The surface this antibody Fv covers on its target, a DUF3224 domain-containing protein from Streptomyces, centres on a loop whose glycine, leucine and proline tip is flanked by charged residues, with strands and other loops alongside. All structures and effects on binding described here are computed predictions, not measurements.

Target: MANLHLKTLKCIETEDWVGNDDPKLAVNGQNILLPSMGGGQKYAIDEYHAFDGEVTITLHEADGLPGDRSDLLGSHTLTEEGSGILNFTKDGANYQLSYTLTRS

Starting design: VH: EVQLQQSGAELVRPGASVKLSCTTSGFNYERLVVHWVKQRPEQGLEWIGRLKFRSGVTKYDPKFQGKATITVDTSSNTAYLHLSSLTSEDTAVYYCDGYDLELERQYWGPGTSVTVSS VL: DIVMTQSPSSLTVTTGEKVTMTCKSSQSLLDKPFGENYLTWYQQKPGQSPKLLIYWASTRDSGVPDRFTGSGSGTDFTLSISGVQAEDLAVYYCQNNLKGLATFGAGTKLELK

In silico complex, binder last:
């Protein structure tokens, strides 16, 4: 049994360079709704997600279609305990997600 | 309560331009995306493009590049679809829909009929 | 770029029957890192605006009756209606929304005998 603590998402640079992105974060496919974000902004997520085995974290940019995860900005699969920062850097974007993974 | 109202039917000549309106109310405008959809009876639904309401950022299907332009007037909460150089192929009903990115809810306008008559 | 092909173009059934219609895409709609298919089903009743039924191939939108079932993955998708009712008379469209662009199929018209 494991637990993923999602701490803070920092937007360093948006995908389009101008204006805000509408990021969508998912943990094993479960959506986490985020605010519109622009360069230099941080958002405290502070959520705990229990899982078995491994966990996959994805970040997409939304375009407002139903179920919309149109542009993948990055994907990470974690298994090991520890703390760290996940980088999401596809298509010119730059986001950093701080996390802690614990196992019981 | 969210609402979308669309402008009335248009009868226009080939080569002209038309501007269709989609007036919104009750939305969280920081999270509103407006889409435009064309419908001809024989060809079904075609997505034209979308506008992120607050930022004004647009994206279009390549087929509509040069034909359609989506704009917004935030003071009146109205999105517009501009269609240029009209031909008989532009005769259709044009829908706007509003998508709330936070609630993940979609709301459709009633459509505007455009008839291009030679 | 992505072509959506629906079949059949029309169906005629009696109330209470089960119907199945298909939608094929020219490219896979599965976002492998996320694990969902970017396939959406719409219903459009005569004289009305389209209405969202199903997204991610199989997730019903709020208020959609459970007789509507979406299934499939990759390039092959199915909408089924168990126990068709009179109010289900409509055209059904599939749509992909991969990469922030949307493309509709030509639709399947459901008629009642």
């Amino acid at each position: 049994m494991a637990n993923l603590h999602l701490k803070t998402l920092k937007c360093i640079e948006t995908e389009d360079w101008v204006g805000n992105d509408d990021p969508k974060l998912a943990v094993n496919g479960q959506n986490i709704l985020l605010p519109s974000m622009g360069g230099g902004q941080k958002y405290a997520i502070d959520e705990y997600h229990a899982f078995d085995g491994e966990v996959t974290i994805t970040l997409h940019e939304a375009d407002g279609l139903p179920g919309d995860r149109s542009d993948l900005l990055g994907s990470h699969t974690l298994t090991e305990e520890g703390s760290g920062i996940l980088n999401f850097t596809k298509d010119g974007a730059n986001y950093q997600l701080s996390y802690t993974l614990t196992r019981s | 309560e969210v609402q979308l109202q669309q402008s009335g039917a248009e009868l226009v000549r080939p080569g002209a331009s038309v501007k269709l309106s989609c007036t919104t109310s009750g939305f969280n405008y920081e999270r509103l995306v407006v889409h435009w959809v064309k419908q001809r009876p024989e060809q079904g639904l075609e997505w034209i493009g979308r506008l992120k309401f607050r930022s004004g950022v647009t994206k279009y299907d390549p087929k509509f590049q040069g034909k359609a332009t989506i704009t917004v007037d935030t003071s009146s909460n109205t999105a517009y679809l501009h269609l240029s150089s009209l031909t008989s192929e532009d005769t259709a009903v044009y829908y706007c829909d509003g998508y709330d990115l936070e609630l993940e809810r979609q709301y459709w306008g009633p459509g505007t009929s455009v008839t291009v008559s030679s | 770029d992505i072509v959506m092909t629906q079949s059949p173009s029309s169906l005629t059934v009696t109330t209470g029957e089960k119907v199945t219609m298909t939608c094929k895409s020219s490219q896979s709609l599965l976002d492998k890192p996320f694990g969902e298919n970017y396939l959406t089903w719409y219903q459009q009743k005569p004289g009305q605006s389209p209405k969202l039924l199903i997204y991610w191939a199989s997730t019903r939108d709020s208020g959609v009756p459970d007789r509507f079932t979406g299934s499939g993955s990759g390039t092959d998708f199915t909408l089924s209606i168990s126990g068709v009712q009179a109010e289900d008379l409509a055209v059904y469209y599939c749509q992909n929304n991969l990469k922030g662009l949307a493309t509709f199929g030509a639709g399947t018209k459901l008629e009642l005998k």

Numbering is sequential along each chain, not by an antibody scheme. At the start, the heavy chain forms salt bridges with target Asp22, Lys24, Glu61 and Asp63, while both chains enclose the tip, Gly64 to Gly67. Each mutant is built on and compared with the current lead, initially the starting design.

What does light Pro33→Phe/Phe34→Trp/Tyr38→Trp do?

Result: It is predicted to weaken binding. In the current lead, light Pro33 rests on target Leu72 and Ser75, while light Phe34 and Tyr38 both meet target His60 and Arg69. The enlarged CDR-L1 yields no reliable model of the complex, so contacts cannot explain the loss.

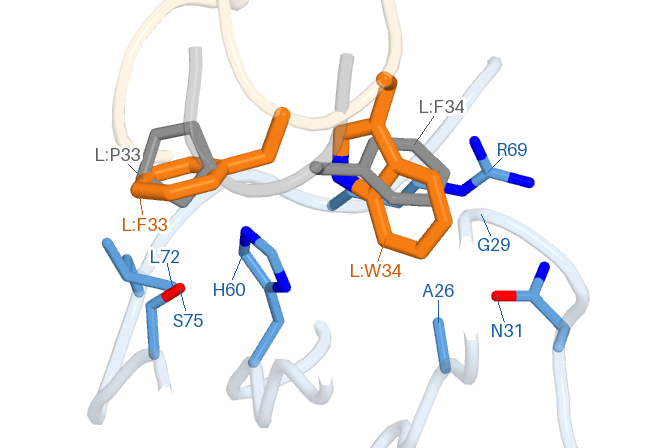
Light Pro33→Phe/Phe34→Trp, with old side chains gray, new ones orange and target residues, including His60, Arg69 and Leu72, blue. Dashes in these pictures mark polar contacts in a single prediction; the text counts only contacts that most of the models share.

How does heavy Arg50→Phe/Leu101→Pro/Glu102→Tyr fare?

Result: Binding is predicted to weaken greatly. Phenylalanine cannot keep heavy Arg50's salt bridge to target Asp63, and the CDR-H3 substitutions replace residues lying against target Asp22 and Leu33. The mutant cannot be placed with confidence, and any of these changes could be responsible.

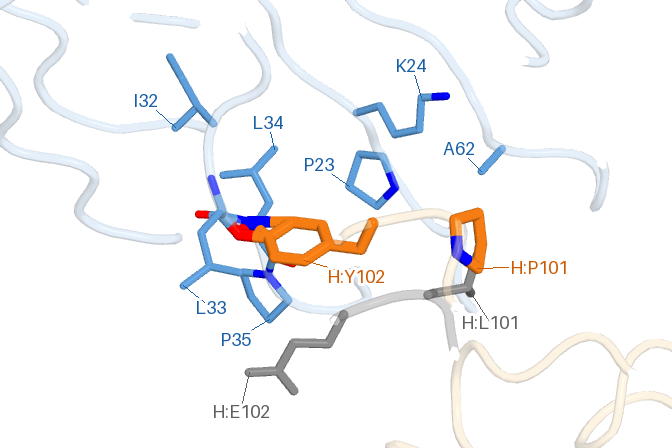
Heavy Leu101→Pro/Glu102→Tyr with target Lys24, Leu33 and Ala62.

What follows from light Phe34→Trp/Tyr38→Trp?

Result: Predicted binding is about the same, and the current lead stays. Light Trp34 spreads over target Ala26 to Gly29 and hydrogen-bonds to Thr58, but light Trp38 lacks the tyrosine's hydrogen bonds to target His60 and Arg69. Gains and losses may cancel. The first mutant differs only by light Pro33→Phe, which is therefore unfavorable in this particular setting.

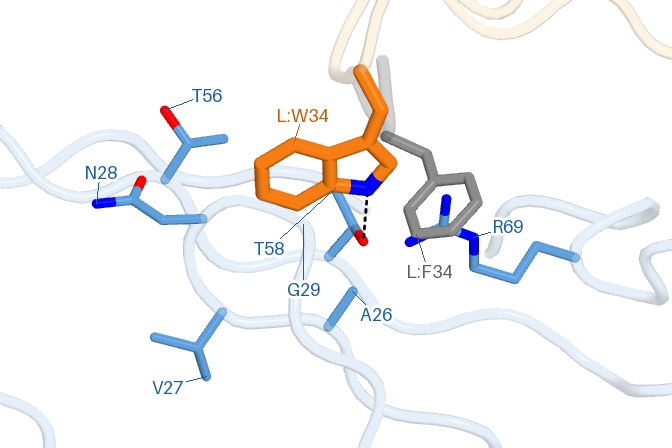
Light Phe34→Trp with target Ala26 to Gly29, Thr58 and Arg69.

What happens with heavy Arg50→Gln/Lys59→Pro?

Result: The pair is predicted to weaken binding. Both original CDR-H2 residues form salt bridges with target Asp63, and neither replacement is charged. Lost attraction is a plausible cause, though the mutant's position on the target is uncertain.

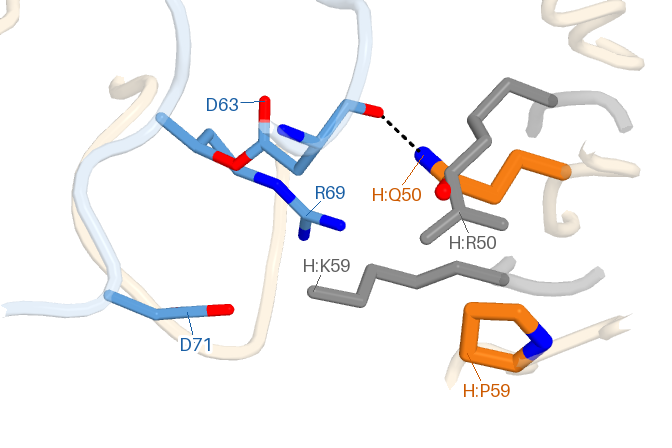
Heavy Arg50→Gln/Lys59→Pro with target Asp63, Arg69 and Asp71.

How does heavy Glu102→Gly/light Asn97→Tyr compare?

Result: This mutant is predicted to weaken binding. Heavy Glu102 normally leans on target Leu33, and light Asn97 touches target Leu65 and hydrogen-bonds to the Pro66 backbone. Glycine removes a side chain and tyrosine may crowd the loop, but no dependable structure tests either idea.

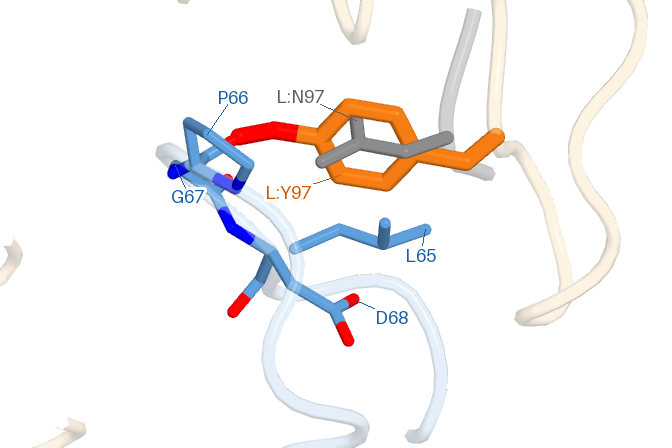
Light Asn97→Tyr with target Leu65 to Asp68.

What is the effect of light Asn97→Gln/Lys99→Ile?

Result: A large weakening of binding is predicted. Glutamine lengthens the CDR-L3 side chain beside target Leu65 and Pro66, while isoleucine removes a charge that only grazes target Ser70 and Asp71. With no trustworthy bound arrangement, the cause stays open.

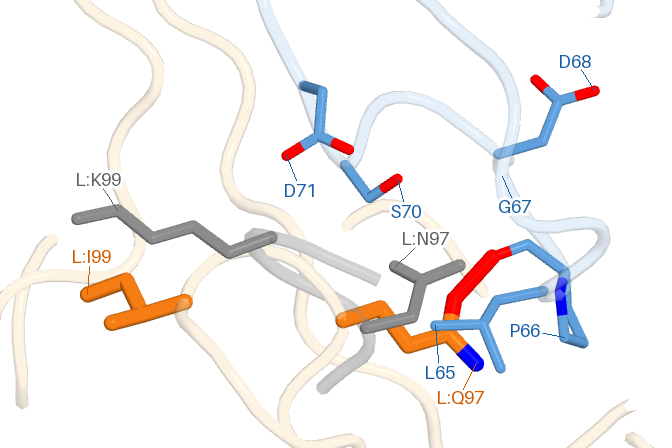
Light Asn97→Gln/Lys99→Ile with target Leu65, Pro66, Ser70 and Asp71.

What does light Pro33→Phe/Phe34→Trp/Leu98→Phe bring?

Result: It is predicted to strengthen binding and becomes the current lead. Light Phe33 keeps the proline's contacts with target Leu72 and Ser75 and adds Thr58. Light Trp34 leaves target Ala26, Gly29 and His60 for Thr58 and hydrogen-bonds to the Arg69 backbone, which a phenylalanine ring cannot do. Light Phe98 reaches target Ser70, where leucine had no lasting contact. Broader aromatic coverage probably helps, though the credit belongs to the set.

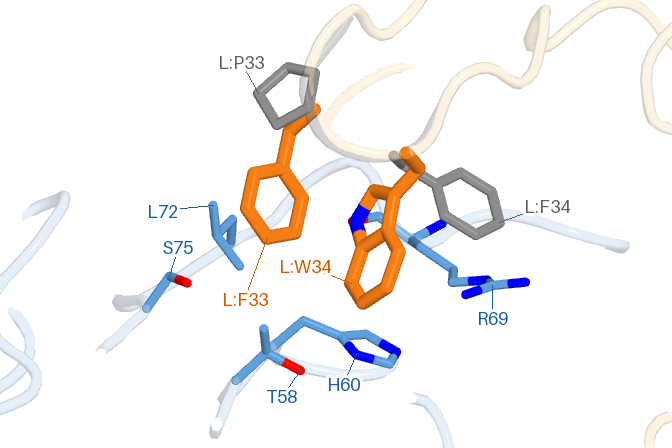
Light Pro33→Phe/Phe34→Trp with target Thr58, Arg69 and Leu72, the old binder laid onto the new pose.

How does light Tyr38→Asp/Lys99→Pro perform?

Result: Binding is predicted to weaken sharply. In the current lead, light Tyr38 lies along target Gly67 to Ser70, and light Lys99 now pairs with target Asp91 and bonds through its backbone to Ser70. The mutant's placement is unresolved, but losing a ring and becoming more negative probably suits this acidic patch poorly.

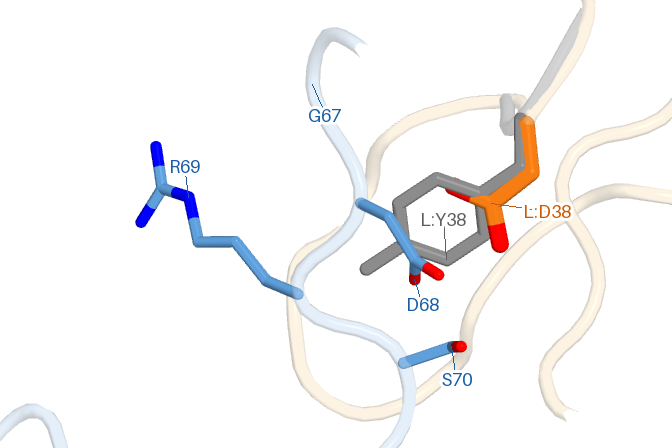
Light Tyr38→Asp with target Gly67 to Ser70, the mutant laid onto the earlier design's pose.

What comes of light Tyr55→Arg/Leu101→Ala?

Result: These substitutions are predicted to weaken binding. Before and after, light framework position 55 only brushes target Pro66 and Gly67, and light position 101 hardly reaches target Leu65. The contacts do not explain the decline.

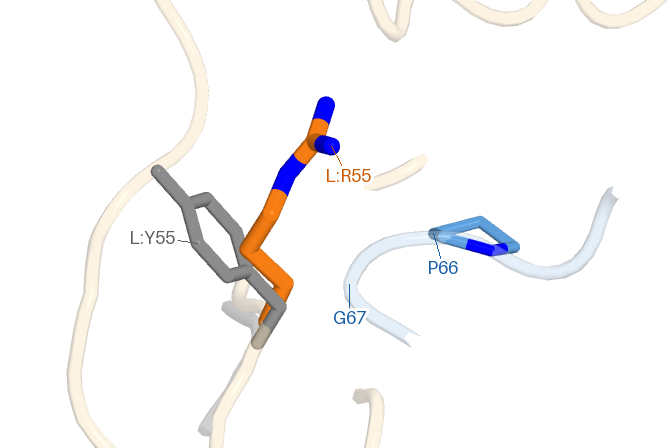
Light Tyr55→Arg with target Pro66 and Gly67.

What happens with light Tyr38→Trp/Trp56→Asn?

Result: The pair is predicted to strengthen binding and is carried forward. Light Trp38 covers target Asp68 to Ser70, without the tyrosine's hydrogen bond. In CDR-L2, the smaller light Asn56 gives up target Arg69 but keeps the bond to the Gly67 backbone. Light Tyr55 settles against target Pro66 and Gly67, and light Asn97 gains a bond to target Asp68 as light Gly100 loses one. Redistributing bulk may seat the loop better.

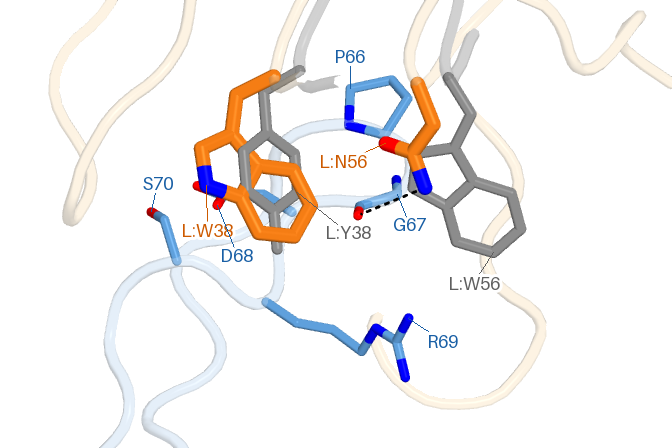
Light Tyr38→Trp/Trp56→Asn with target Pro66 to Ser70.

How does heavy Val57→Ala/Leu101→Pro fare?

Result: It is predicted to weaken binding severely, and no clear complex emerges. Heavy Val57 normally touches target Gly19, while heavy Leu101 rests on target Asp22 and Ala62 and bonds through its backbone to Lys24. Both mutants carrying heavy Pro101 do very poorly, suggesting a distorted CDR-H3, although neither isolates it.

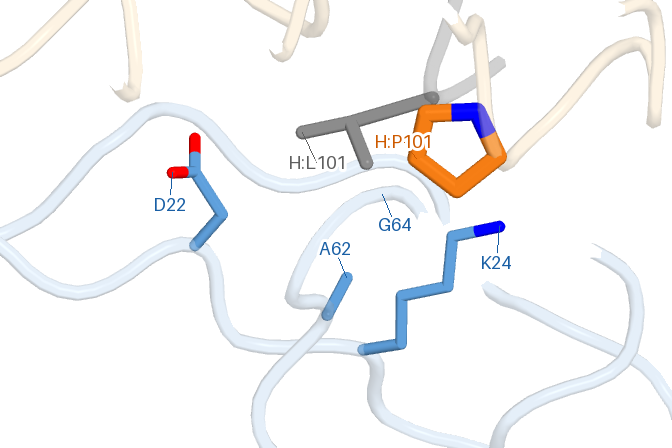
Heavy Leu101→Pro with target Asp22, Lys24 and Ala62, the mutant laid onto the earlier design's pose.

What does heavy Arg31→Tyr/light Lys99→Tyr do?

Result: The prediction is much weaker binding. Heavy Arg31 in CDR-H1 hydrogen-bonds to the backbone of target Leu34, and light Lys99 forms a salt bridge with target Asp91. Neutral rings may be poor stand-ins for these flexible, positive side chains, but their contacts cannot be modelled reliably.

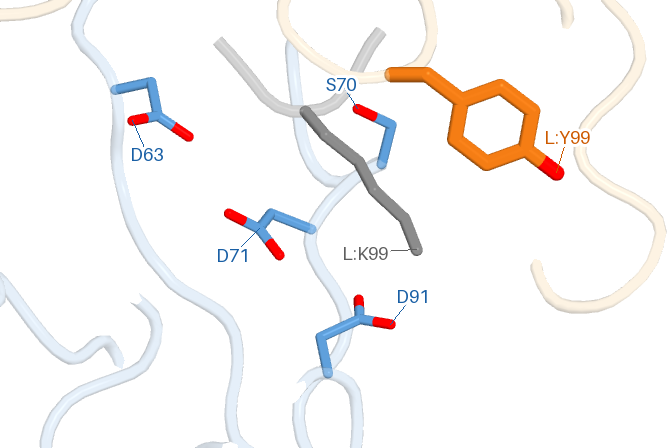
Light Lys99→Tyr with target Ser70, Asp71 and Asp91, the mutant laid onto the earlier design's pose.

What is the effect of heavy Arg50→Asn/Tyr99→Phe?

Result: Predicted binding is essentially unchanged, so neither substitution is kept. Heavy Phe99 covers target Gly64 to Pro66 as tyrosine does, suggesting that the hydroxyl is dispensable. Heavy Asn50 loses the salt bridge to target Asp63, so that bridge is not essential here, perhaps because heavy Lys59 also serves this aspartate.

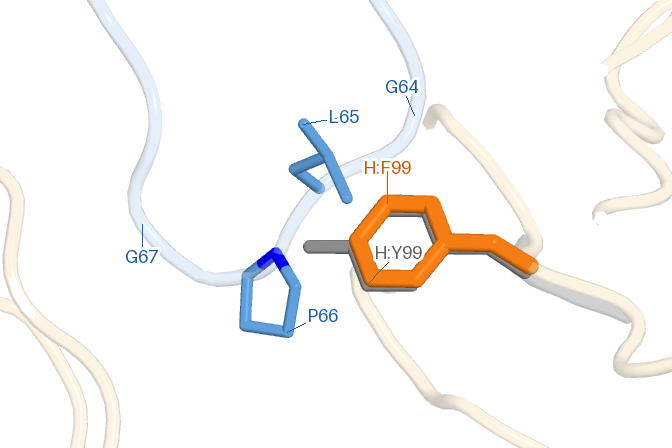
Heavy Tyr99→Phe with target Gly64 to Gly67.

How does heavy Phe53→Leu/light Asn97→Val compare?

Result: Binding is predicted to strengthen, making this the current lead. Light Val97 gives up a hydrogen bond to target Asp68 but still touches it and Leu65, and a compact nonpolar group plausibly suits that leucine. Elsewhere, heavy Arg50 gains a bond to the target Asp63 backbone, and light Trp38 reaches target Gly67. Heavy position 53 has no stable target contact in either form, though it could contribute indirectly.

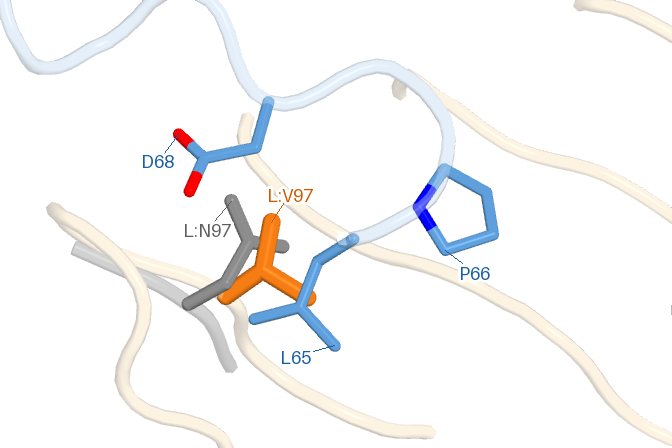
Light Asn97→Val with target Leu65, Pro66 and Asp68.

What follows from light Phe33→Val/Trp34→Phe/Asn56→Trp?

Result: Together they are predicted to weaken binding. Light Val33 holds target Leu72 but no longer reaches Thr58 or Ser75, and light Phe34 loses the bond to the target Arg69 backbone. Light Trp56 regains target Arg69, yet light Trp38 loses target Gly67 and Asp68, and light Tyr55 loses target Pro66. Both the smaller CDR-L1 residues and the bulkier CDR-L2 may contribute.

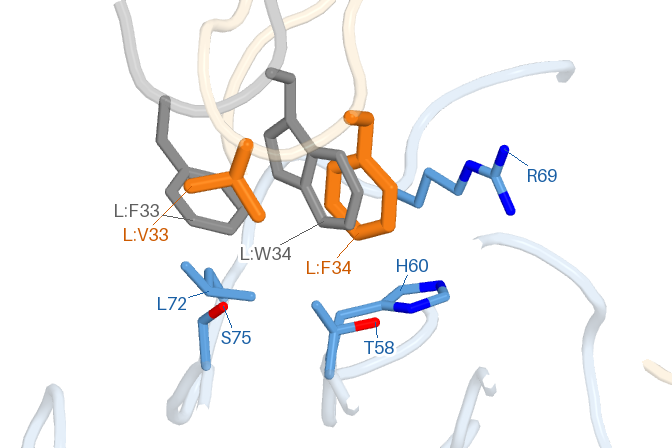
Light Phe33→Val/Trp34→Phe with target Thr58, Arg69, Leu72 and Ser75.

What comes of heavy Arg50→Gly/light Asp31→Leu?

Result: This mutant is predicted to weaken binding greatly, and its docking is uncertain. Heavy Arg50's hold on target Asp63 is removed, whereas light Asp31 only skims target Ser70. Since an earlier mutant tolerates heavy Asn50, the lost bridge seems an incomplete explanation; glycine's flexibility or a disturbed CDR-L1 may matter.

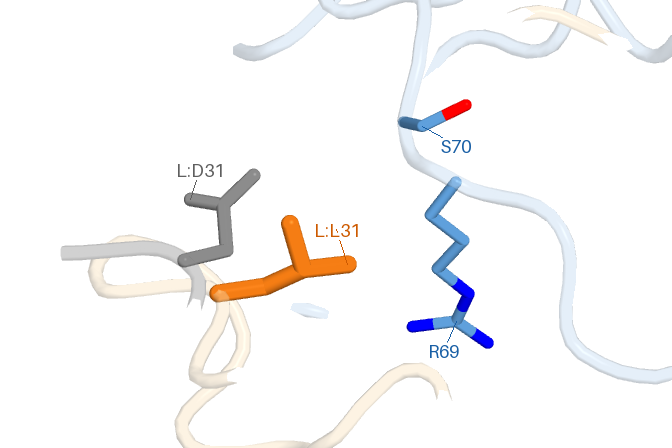
Light Asp31→Leu with target Arg69 and Ser70.

How does heavy Val33→Pro/Lys52→Thr perform?

Result: A steep fall in binding strength is predicted. Heavy Lys52 bridges target Asp22 and Glu61 and bonds to the Ala62 backbone, a role that short, neutral threonine is unlikely to fill. Proline may also disturb the spot where heavy Val33 meets target Gly64. No credible model of the complex separates these possibilities.

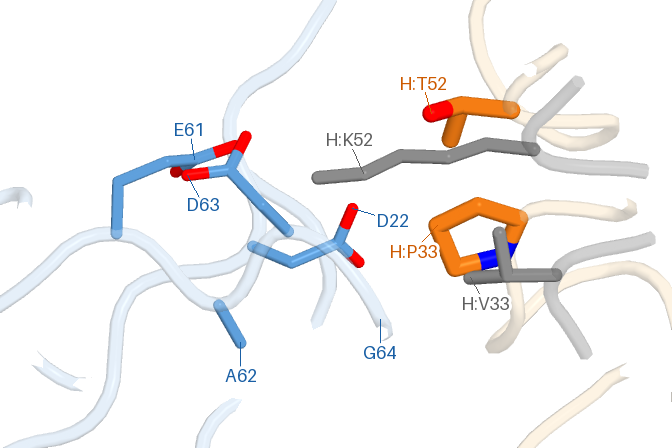
Heavy Val33→Pro/Lys52→Thr with target Asp22, Glu61 and Gly64, the mutant laid onto the earlier design's pose.

What happens with heavy Glu102→Gln/light Trp38→Tyr/light Asn56→Trp?

Result: The combination is predicted to weaken binding. Heavy Gln102 still rests on target Leu33, light Tyr38 recovers its bond to target Ser70, and light Trp56 again touches target Arg69. However, heavy Arg31 loses its bond to target Leu34, light Glu36 its salt bridge to target Arg69, and light Tyr55 its contact with target Pro66. These indirect losses may outweigh the local gains.

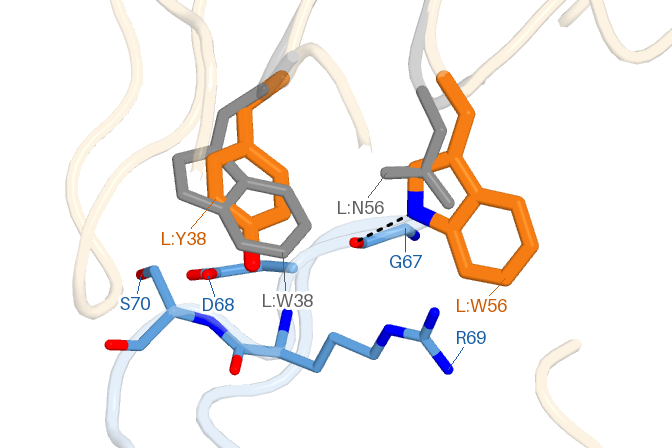
Light Trp38→Tyr/Asn56→Trp with target Gly67 to Ser70.

The best design overall carries heavy Phe53→Leu and light Pro33→Phe/Phe34→Trp/Tyr38→Trp/Trp56→Asn/Asn97→Val/Leu98→Phe. It is predicted to bind far more strongly than the start, with a confidently modelled interface.

Final design: VH: EVQLQQSGAELVRPGASVKLSCTTSGFNYERLVVHWVKQRPEQGLEWIGRLKLRSGVTKYDPKFQGKATITVDTSSNTAYLHLSSLTSEDTAVYYCDGYDLELERQYWGPGTSVTVSS VL: DIVMTQSPSSLTVTTGEKVTMTCKSSQSLLDKFWGENWLTWYQQKPGQSPKLLIYNASTRDSGVPDRFTGSGSGTDFTLSISGVQAEDLAVYYCQNVFKGLATFGAGTKLELK

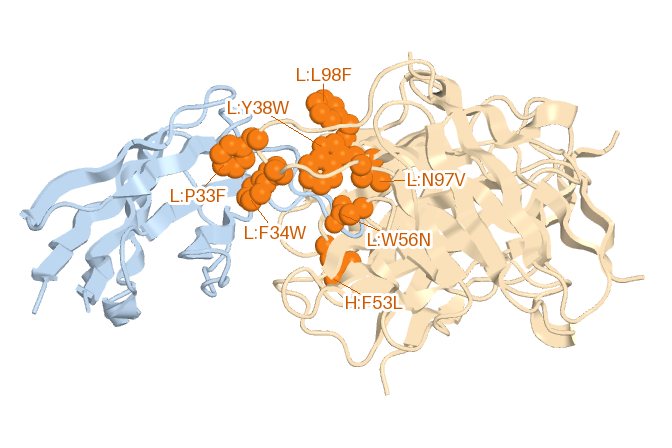
The whole final complex, with the target pale blue, the binder pale orange and side chains that differ from the start as orange spheres.

The predictions favor a binder that surrounds the target loop's tip with nonpolar surface and matches the charges around it. At target Gly64 to Pro66, that means an aromatic ring at heavy 99, either tyrosine or phenylalanine, and a compact residue such as valine at light 97. Positive side chains suit the acidic flanks: heavy Lys52 for target Asp22 and Glu61, light Lys99 for target Asp91, and heavy Lys59 and Arg50 for target Asp63, although that arginine can give way to asparagine in one mutant.

Along target Gly67 to Leu72 and neighbouring Thr58, the predictions favor light Phe33, Trp34, Trp38 and Phe98, with a small hydrogen-bonding asparagine at light 56. These work as a combination, since the same CDR-L1 rings alone are predicted to weaken the starting design's binding. Judging from mutants with several substitutions each, the things to avoid are new prolines at contact positions, larger side chains at light 97, an acid at light 38, and loss of the positive charge at heavy 52 or light 99.